# Fitting a minibinder to a polyketide cyclase

An arginine on a helix stands out at this site on a polyketide cyclase from Oxalobacteraceae. It brings a positive charge to a surface made mostly of loops and strands, where methionines, aromatic rings and prolines lie alongside a pair of glutamates.

The target sequence: MSDTTTLKETATAFLRLTAGGQVDDAFARYAAPGFRHHNPYFAADVATLRAAMKENAVRFPHMVYEVQRAIAEGPLVAVHARAVMEEGGMELATVHILRFEEGRIAEMWDIAQAAPVPMANRDGMF

The starting design, a helical minibinder of 92 residues: MSEEERSKAVKKAAGEFISSVLSAIEEAVEAEDPALVERVRKELMSKEAVSAIRRQVKTLKKLGATDAEVYSFVATMADLRQFILFYRPRKR

Backbone model:
């Protein structure tokens, strides 16, 4: 059984690599052969998701991806992160949920919430 | 200024701003032109877009916008910006 600390580290490493455009490296290192995704904006085939990740990195080469916290329970890790498309521009709160099989990521769900401008809550999203 | 006049002024200012953004998005989506979609997306994700939205909120408040009216504008803009961020042209 993989240690929850190890699963959290794997989850954040995968997400940092994909956010930075190192998509092929991320999948080769951390993804299970049958990787499935549940992003509602993309077709189910993993190739479509991977192409979208690469395109996003080209589109926003200075994107900031900051992990806020990770929570693990059994084979599941939820990663809460801040994504900023451009300094001073669009900010997102994201949650990715990753299901592990034998230490590799087999399934991913994602949720994003755009920061309102201005933000009424002085404590922010994080 | 009467409540009716205040409300109309707020709705007009917010509506014109939203309509301008929505028209740009609709044009890009209807054209199914990846370059136009990309340009609109980058513009709306930019620091300049954030500044423009903040200035418009100040304008709405000067016109007497209530908290609810400001929230409506802010939420609408967040939705439109999130839409174009994730939008992918449809296949035929």
């Amino acid at each position: 059984m993989s240690d929850t600390t190890t699963l959290k580290e794997t989850a954040t490493a995968f997400l940092r690599l994909t956010a930075g455009g190192q998509v092929d490296d991320a999948f080769a290192r951390y993804a299970a052969p049958g990787f499935r995704h549940h992003n509602p904006y993309f077709a189910a085939d993993v190739a479509t998701l991977r192409a979208a990740m690469k395109e996003n990195a080209v589109r926003f080469p200075h994107m900031v991806y900051e992990v806020q916290r990770a929570i693990a329970e059994g084979p599941l890790v939820a990663v809460h992160a801040r994504a900023v498309m451009e300094e001073g521009g669009m900010e997102l709160a994201t949650v990715h949920i990753l299901r592990f099989e034998e230490g590799r990521i087999a399934e991913m769900w994602d949720i994003a919430q755009a920061a309102p401008v201005p933000m009424a809550n002085r404590d922010g999203m994080f | 200024m009467s409540e009716e006049e205040r409300s109309k002024a707020v709705k007009k200012a917010a509506g014109e701003f939203i309509s301008s953004v929505l028209s740009a998005i609709e044009e890009a989506v209807e054209a199914e032109d990846p370059a136009l979609v990309e340009r609109v997306r980058k513009e709306l994700m930019s620091k300049e877009a954030v500044s423009a939205i903040r200035r418009q909120v100040k304008t709405l408040k000067k016109l007497g916008a209530t908290d609810a009216e400001v929230y409506s504008f802010v939420a609408t803009m967040a939705d439109l910006r999130q839409f174009i961020l994730f939008y992918r042209p449809r296949k035929r």

Every structure and every change in binding described here comes from computation, with nothing measured at the bench. A script chooses the substitutions, always in the binder, and each variant is compared with its parent, the best design up to that point.

## Helix 4 and the target's nonpolar surface

In the binder's helix 4, Val74 rests on the target's Pro116 and Val117, while Phe86 meets the target's Tyr41 and Ala112. What happens to binding with V74R and F86M?

Result: Predicted binding gets much weaker, and the parent stays. The variant has no reliable docked arrangement. A long, charged arginine may suit the nonpolar loop poorly, but losing the aromatic ring could also matter.

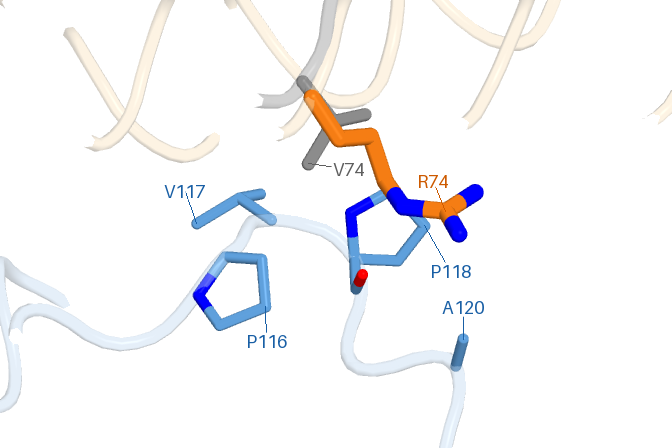
V74R beside target Pro116, Val117, Pro118 and Ala120, with the old side chain gray, the new one orange and target residues blue. Only one of the repeated predictions is pictured each time, with dashes for its possible hydrogen bonds; the discussion ignores those that don't recur across predictions.

Binder Leu85, also in helix 4, nestles among the target's Phe60, Met85, Met90 and Leu92. Is the L85V version a better binder than the parent?

Result: No, it is predicted to be far poorer. The binder cannot be placed with confidence. Valine is a carbon shorter and branches next to the backbone, so it probably fails to reach into this hydrophobic cluster.

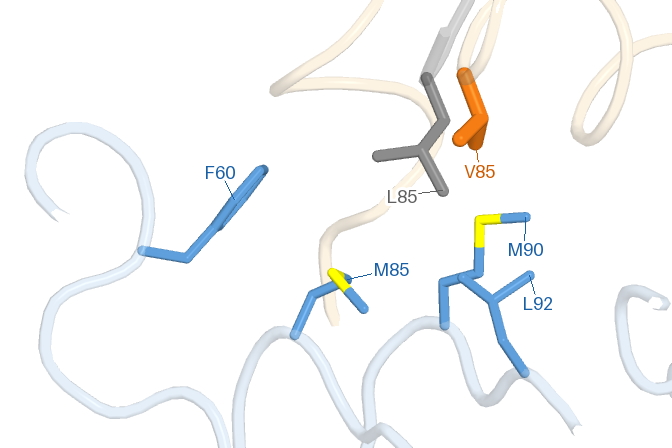
L85V among target Phe60, Met85, Met90 and Leu92.

One helical turn earlier, binder Arg81 lies against the target's Met90. Could R81A boost affinity?

Result: No, it is expected to reduce binding. Alanine still touches Met90, but other contacts shift. Binder Val50 and Phe86 gain packing, Gln82 and Leu85 lose some, and Lys42 loses its hydrogen bond to the backbone of target Arg59. Arginine's long stem may help seat the helix.

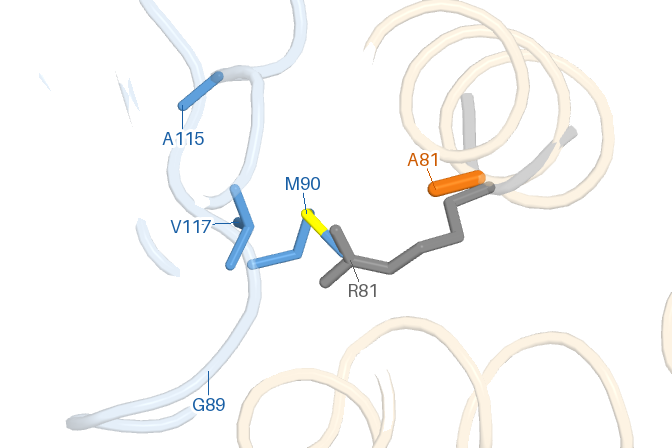
R81A with target Gly89, Met90, Ala115 and Val117.

Ser46, in a binder loop, only grazes the target's Glu86 and Gly89. Ala78, in helix 4, sits just as lightly by the target's Ala114, Ala115 and Pro116. Is S46N with A78M positive, negative or null for affinity?

Result: Strongly negative, by prediction. No dependable complex emerges. Methionine might crowd the gap between helix and target, though the loop substitution could share the blame.

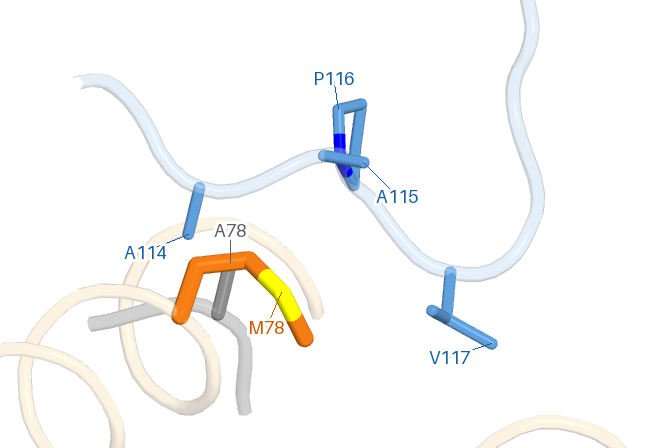
A78M next to target Ala114, Ala115, Pro116 and Val117.

## The binder's loops and neighboring helices

Binder Ser46 lies at the fringe of the interface, whereas Phe86 presses on the target's Tyr41 and Ala112. Is S46Q with F86I harmful or helpful?

Result: Harmful, the prediction says. Gln46 stays peripheral, and Ile86 keeps target Tyr41 but misses Ala112. Binder Leu85 also parts from target Met85. Isoleucine plausibly covers less of this surface than a flat ring does, although its effect is not isolated.

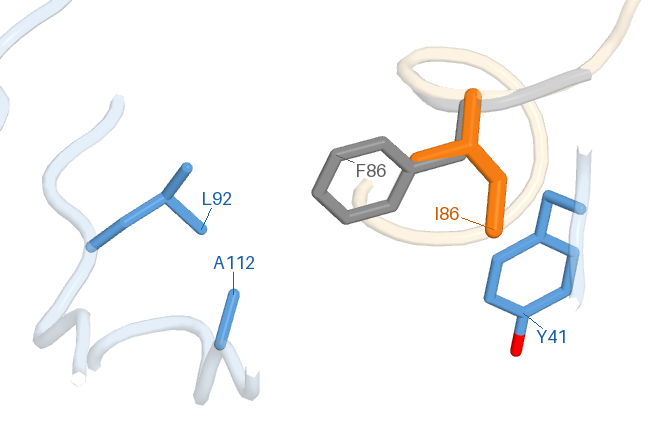
F86I with target Tyr41, Leu92 and Ala112.

Lys47, in the binder's helix 3, leans on target Gly88 and hydrogen-bonds through its own backbone to target Glu86. If the budget covers only variants that improve binding, does K47R qualify?

Result: It doesn't; predicted binding is flat, so lysine stays. Arginine keeps both contacts and adds a salt bridge to target Glu87 and a hydrogen bond to that residue's backbone. These may earn little because water competes for the same polar groups.

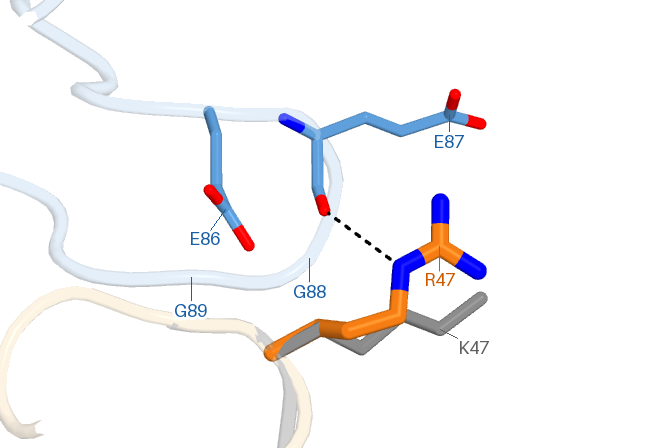
K47R beside target Glu86, Glu87, Gly88 and Gly89.

In the loop after helix 4, binder Arg88 touches the target's Phe42 and Ala52 and forms a salt bridge with its Glu55. What happens to binding with R88M?

Result: Very little in the model, and the parent is retained. Methionine holds on to Phe42 alone, while binder Leu85 loses touch with target Met90. The salt bridge appears dispensable.

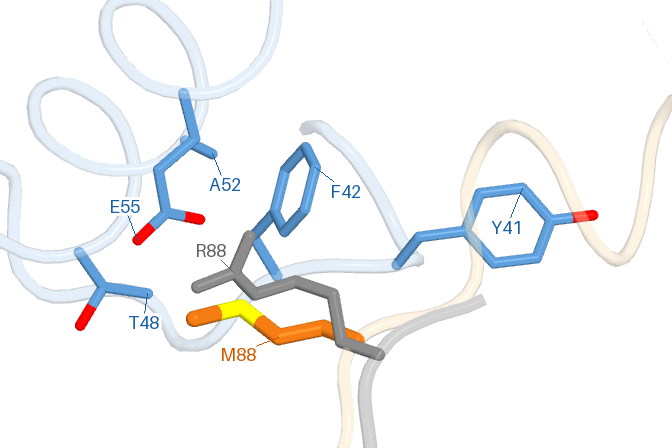
R88M with target Tyr41, Phe42, Thr48, Ala52 and Glu55.

Back on helix 4, binder Val74 contacts target Pro116 and Val117, and binder Ala78 skims the target from Ala114 to Pro116. Does V74F with A78V make a better binder than the parent?

Result: No, it makes a much poorer one by prediction, with no trustworthy placement on the target. Both substitutions add bulk to the same helical face, which suggests that room is limited even for nonpolar side chains.

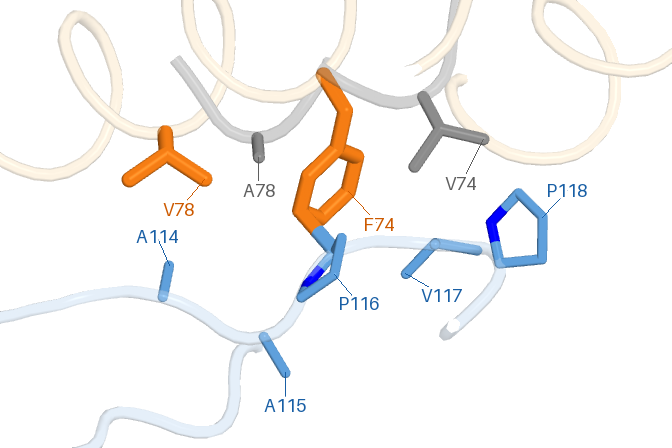
V74F and A78V facing target Ala114, Ala115, Pro116, Val117 and Pro118.

Binder Ala68, in helix 4, has no lasting contact with the target, while Arg88 reaches the target's Phe42, Ala52 and Glu55. Could A68E with R88Q boost affinity?

Result: Yes, predicted binding improves, and this variant becomes the parent. Gln88 settles against target Tyr41 and Phe42, Glu68 makes no steady contact, and binder Lys42 gives up its hydrogen bond to target Arg59. Glutamine may suit the aromatic pair, or Glu68 may act indirectly through charge or helix stability. The contacts do not settle which matters.

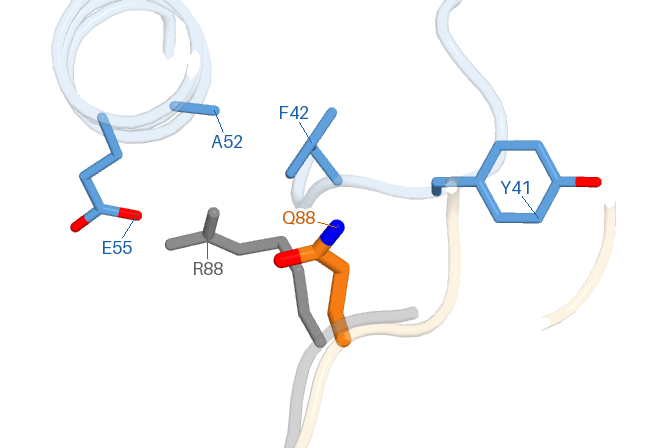
R88Q with target Tyr41, Phe42, Ala52 and Glu55.

## Helix 2 and the target's Arg59 and Phe60

Glu38, in the binder's helix 2, lies against target Arg59 and forms a salt bridge with it. Glu48, in helix 3, sits near a like charge, target Glu86. How does E38Q with E48L rate for affinity: positive, negative or null?

Result: Very negative, as computed. The bound arrangement becomes uncertain. Removing the charge that pairs with Arg59 may cost more than any relief of repulsion at position 48, though leucine could be a problem in itself.

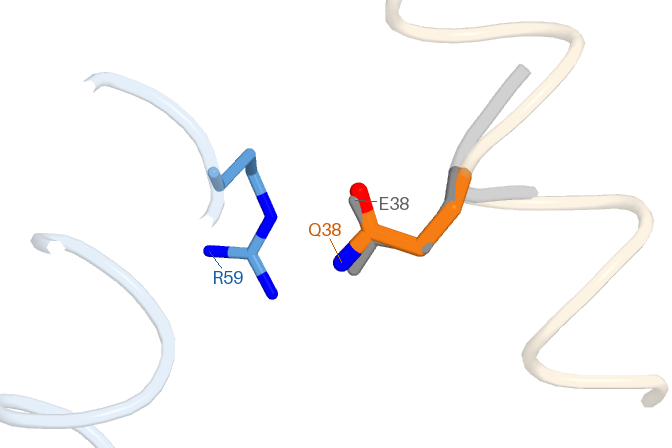
E38Q near target Arg59, with the variant laid onto the parent's pose.

Binder Glu38 pairs with target Arg59, but binder Arg41 brings its own positive charge close by as it rests on target Arg59 and Phe60. Is E38D with R41I harmful or helpful?

Result: Helpful, according to the prediction, and both substitutions pass into the new parent. Asp38 keeps the salt bridge, Ile41 covers Arg59 and Phe60, and binder Lys42 now leans on Arg59 too. A likely explanation is that isoleucine removes repulsion while preserving packing, though the shorter acid may contribute.

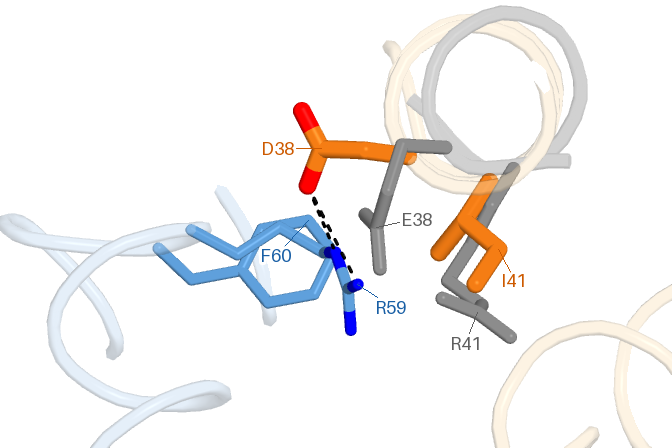
R41I and E38D beside target Arg59 and Phe60.

The parent's Asp38 now supplies the salt bridge to target Arg59, and its Ile41 spans target Arg59 and Phe60. Does D38E with I41W earn a place on a budget reserved for improvements?

Result: It doesn't; predicted binding drops sharply. Glu38 touches Arg59 without a salt bridge, and Trp41 touches Arg59 but misses Phe60. Glutamate forms that bridge in other designs, so the bulky tryptophan may be upsetting the local geometry.

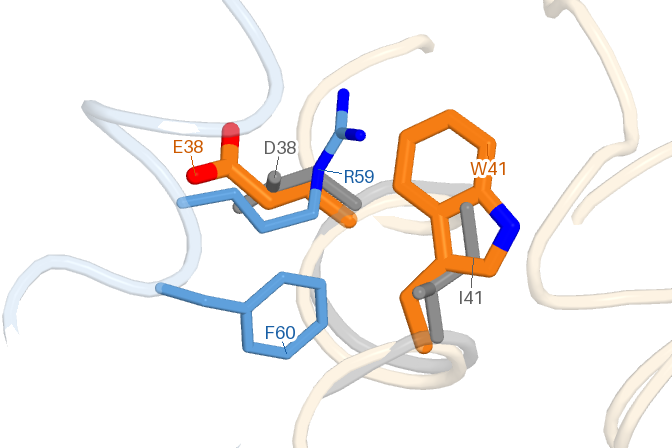
I41W and D38E beside target Arg59 and Phe60.

Met45, in the binder's helix 2, fits against the target's Phe60, Met85 and Met90 and shares a backbone-to-backbone hydrogen bond with Met90. Binder Phe86 sits on target Tyr41 and Ala112. What happens with M45F and F86M?

Result: Modelled binding gets far weaker. Phe45 retains the old contacts, but Met86 reaches only Tyr41. Binder Leu85 loses target Phe60 and Met85, and binder Gln82 no longer packs against target Ala114. A rigid ring at 45 may displace its neighbors, or helix 4 may need the ring at 86 to sit closely.

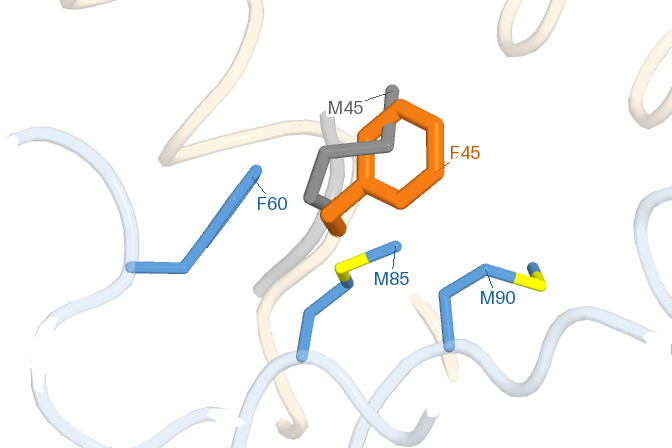
M45F among target Phe60, Met85 and Met90.

## The end of helix 4 and the backbone hydrogen bonds

In this parent, binder Leu85 contacts the target's Phe60, Met85 and Leu92. Is the L85M version a better binder?

Result: No, the two are predicted to be on par, and leucine stays. The new methionine keeps target Met85 and Leu92 but not Phe60, and binder Phe86 slips off target Ala112. Set beside the valine variant, this suggests that the position needs nonpolar reach and allows some freedom of shape.

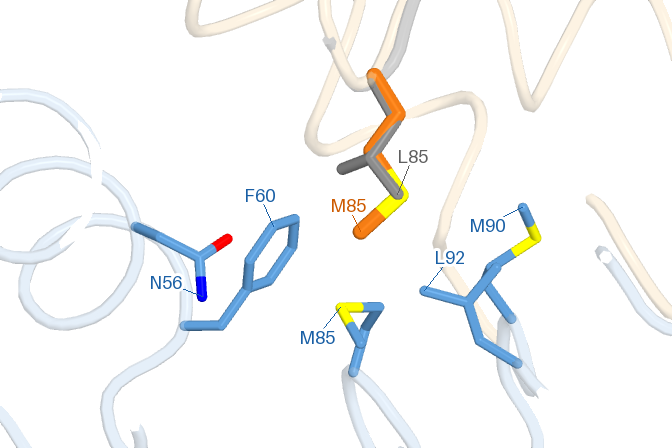
L85M with target Asn56, Phe60, Met85, Met90 and Leu92.

Just beyond the helix, binder Gln88 now rests on target Phe42 alone. Could Q88N strengthen binding?

Result: No, binding is expected to stay level, and glutamine is kept. The shorter asparagine leaves Phe42 and merely brushes target Glu55. Packing at this loop position seems to matter little, a reason for caution in crediting glutamine with the earlier gain.

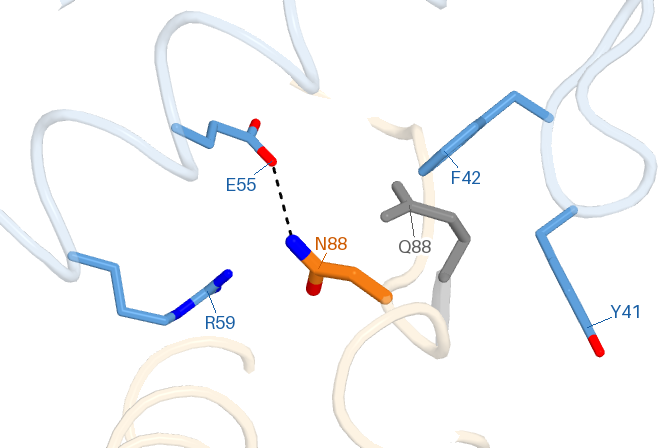
Q88N with target Tyr41, Phe42, Glu55 and Arg59.

Binder Lys47 touches target Gly88 and bonds through its backbone to target Glu86. Gln82, in helix 4, hydrogen-bonds to the backbone of target Ala112 and Ala114 and packs against the latter. Is K47T with Q82S positive, negative or null for affinity?

Result: Heavily negative in the prediction, which finds no convincing way to dock the binder. Serine is probably too short to make glutamine's bonds to the target strand, and threonine might also unsettle helix 3.

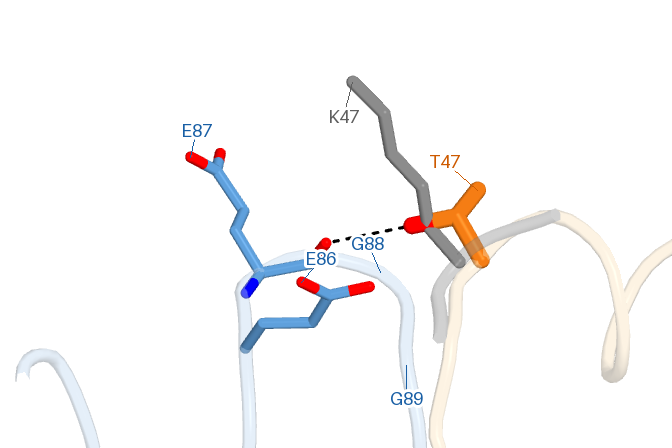
K47T beside target Glu86, Glu87, Gly88 and Gly89.

## Along the target's proline-rich loop

Binder Val74 sits where helix 4 meets the target's Pro116 and Val117. Is V74G harmful or helpful?

Result: Helpful, as modelled, and the variant takes over as parent. Glycine itself hardly meets the loop, but binder Val70 gains target Pro118, and binder Tyr71 gains target Pro118 and Met119. In exchange, binder Val50 loses target Val117 and binder Leu85 loses target Met85. Removing the side chain seems to let the loop settle against the preceding helical turn, outweighing glycine's usual cost to a helix.

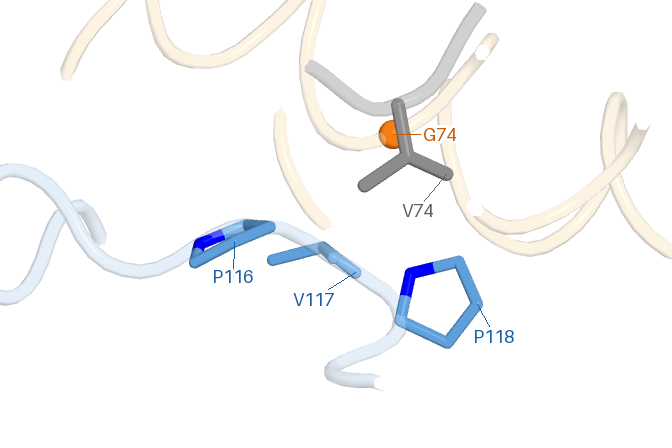
V74G facing target Pro116, Val117 and Pro118.

The binder's loop residue Ser46 still only skirts target Glu86 and Gly89, while its Ala78 now sits against target Pro116. With funds only for tighter binders, does S46L with A78F qualify?

Result: It doesn't; computed binding falls steeply. Leu46 reaches target Phe60 and Glu86, and Phe78 meets target Ala114. However, binder Met45 loses target Met85, binder Tyr71 loses target Met119, and binder Gln82 loses its hydrogen bond to target Ala112. The larger side chains may make their contacts by wedging established ones apart.

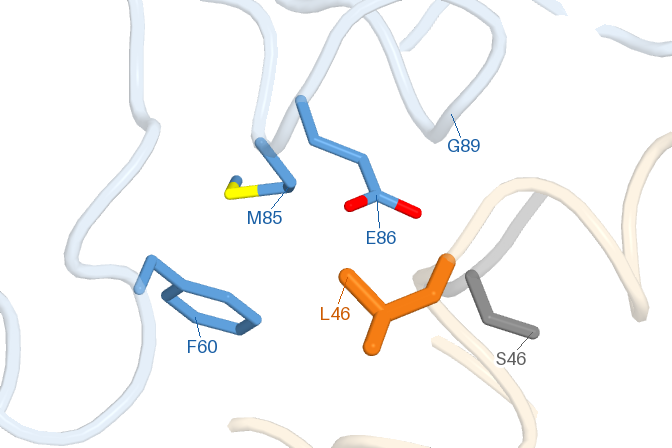
S46L with target Phe60, Met85, Glu86 and Gly89.

Binder Asp38 forms the salt bridge to target Arg59, and binder Gly74 scarcely touches target Pro116, Val117 and Pro118. What happens to binding with D38E and G74R?

Result: It is predicted to get much weaker, so the parent stands. Glu38 packs against Arg59 and keeps the bridge. Arg74 lies along those loop residues and hydrogen-bonds to the Pro118 backbone. Binder Val50 and Leu85 recover the contacts they lost with glycine, but Val70 and Tyr71 lose those they gained. That reversal suggests arginine props the loop away, although D38E may contribute to the loss.

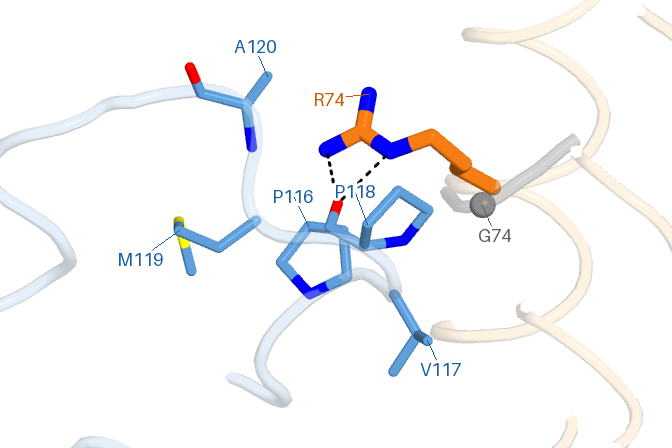
G74R along target Pro116, Val117, Pro118, Met119 and Ala120.

## The whole interface

The best design overall is the V74G variant, which also carries E38D, R41I, A68E and R88Q. It is predicted to bind far better than the starting design, and its interface is modelled with confidence.

Its sequence: MSEEERSKAVKKAAGEFISSVLSAIEEAVEAEDPALVDRVIKELMSKEAVSAIRRQVKTLKKLGATDEEVYSFGATMADLRQFILFYQPRKR

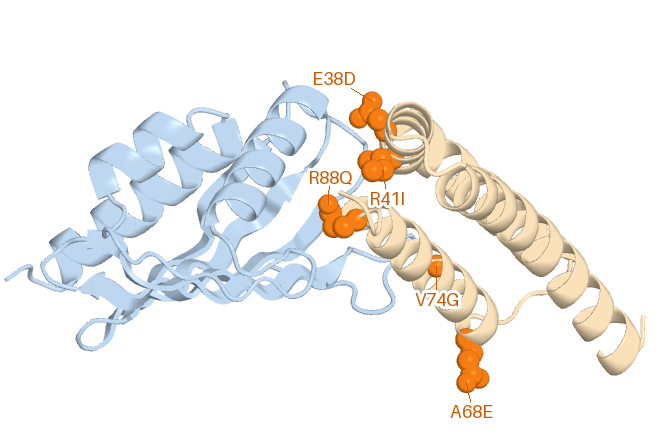
The final complex, with the target pale blue, the binder pale orange and side chains that differ from the start as orange spheres.

The predictions favor a nonpolar center, with binder Met45 and Leu85 together covering the target's Phe60, Met85, Met90 and Leu92. Binder position 85 accepts leucine or methionine but not valine, and position 81 does better with arginine than alanine. Alongside them, Gln82 bonds to the target's backbone and Phe86 spans target Tyr41 and Ala112. Both look worth keeping, as does Met45, although each is replaced only in paired substitutions.

Around target Arg59, the favored combination is an acid at binder position 38 and a medium-sized nonpolar side chain at 41, here aspartate and isoleucine. Along the target's proline-rich loop, the predictions favor leaving room: glycine at binder position 74 and alanine at 78, with Val70 and Tyr71 lying against the loop.

The main thing to avoid is added bulk where the two chains run close. Every variant that enlarges binder position 46, 74 or 78 is predicted to bind worse, though always with a second substitution present. Salt bridges from binder positions 47 and 88 appear optional, and a new contact is best judged by what it does to the packing around it.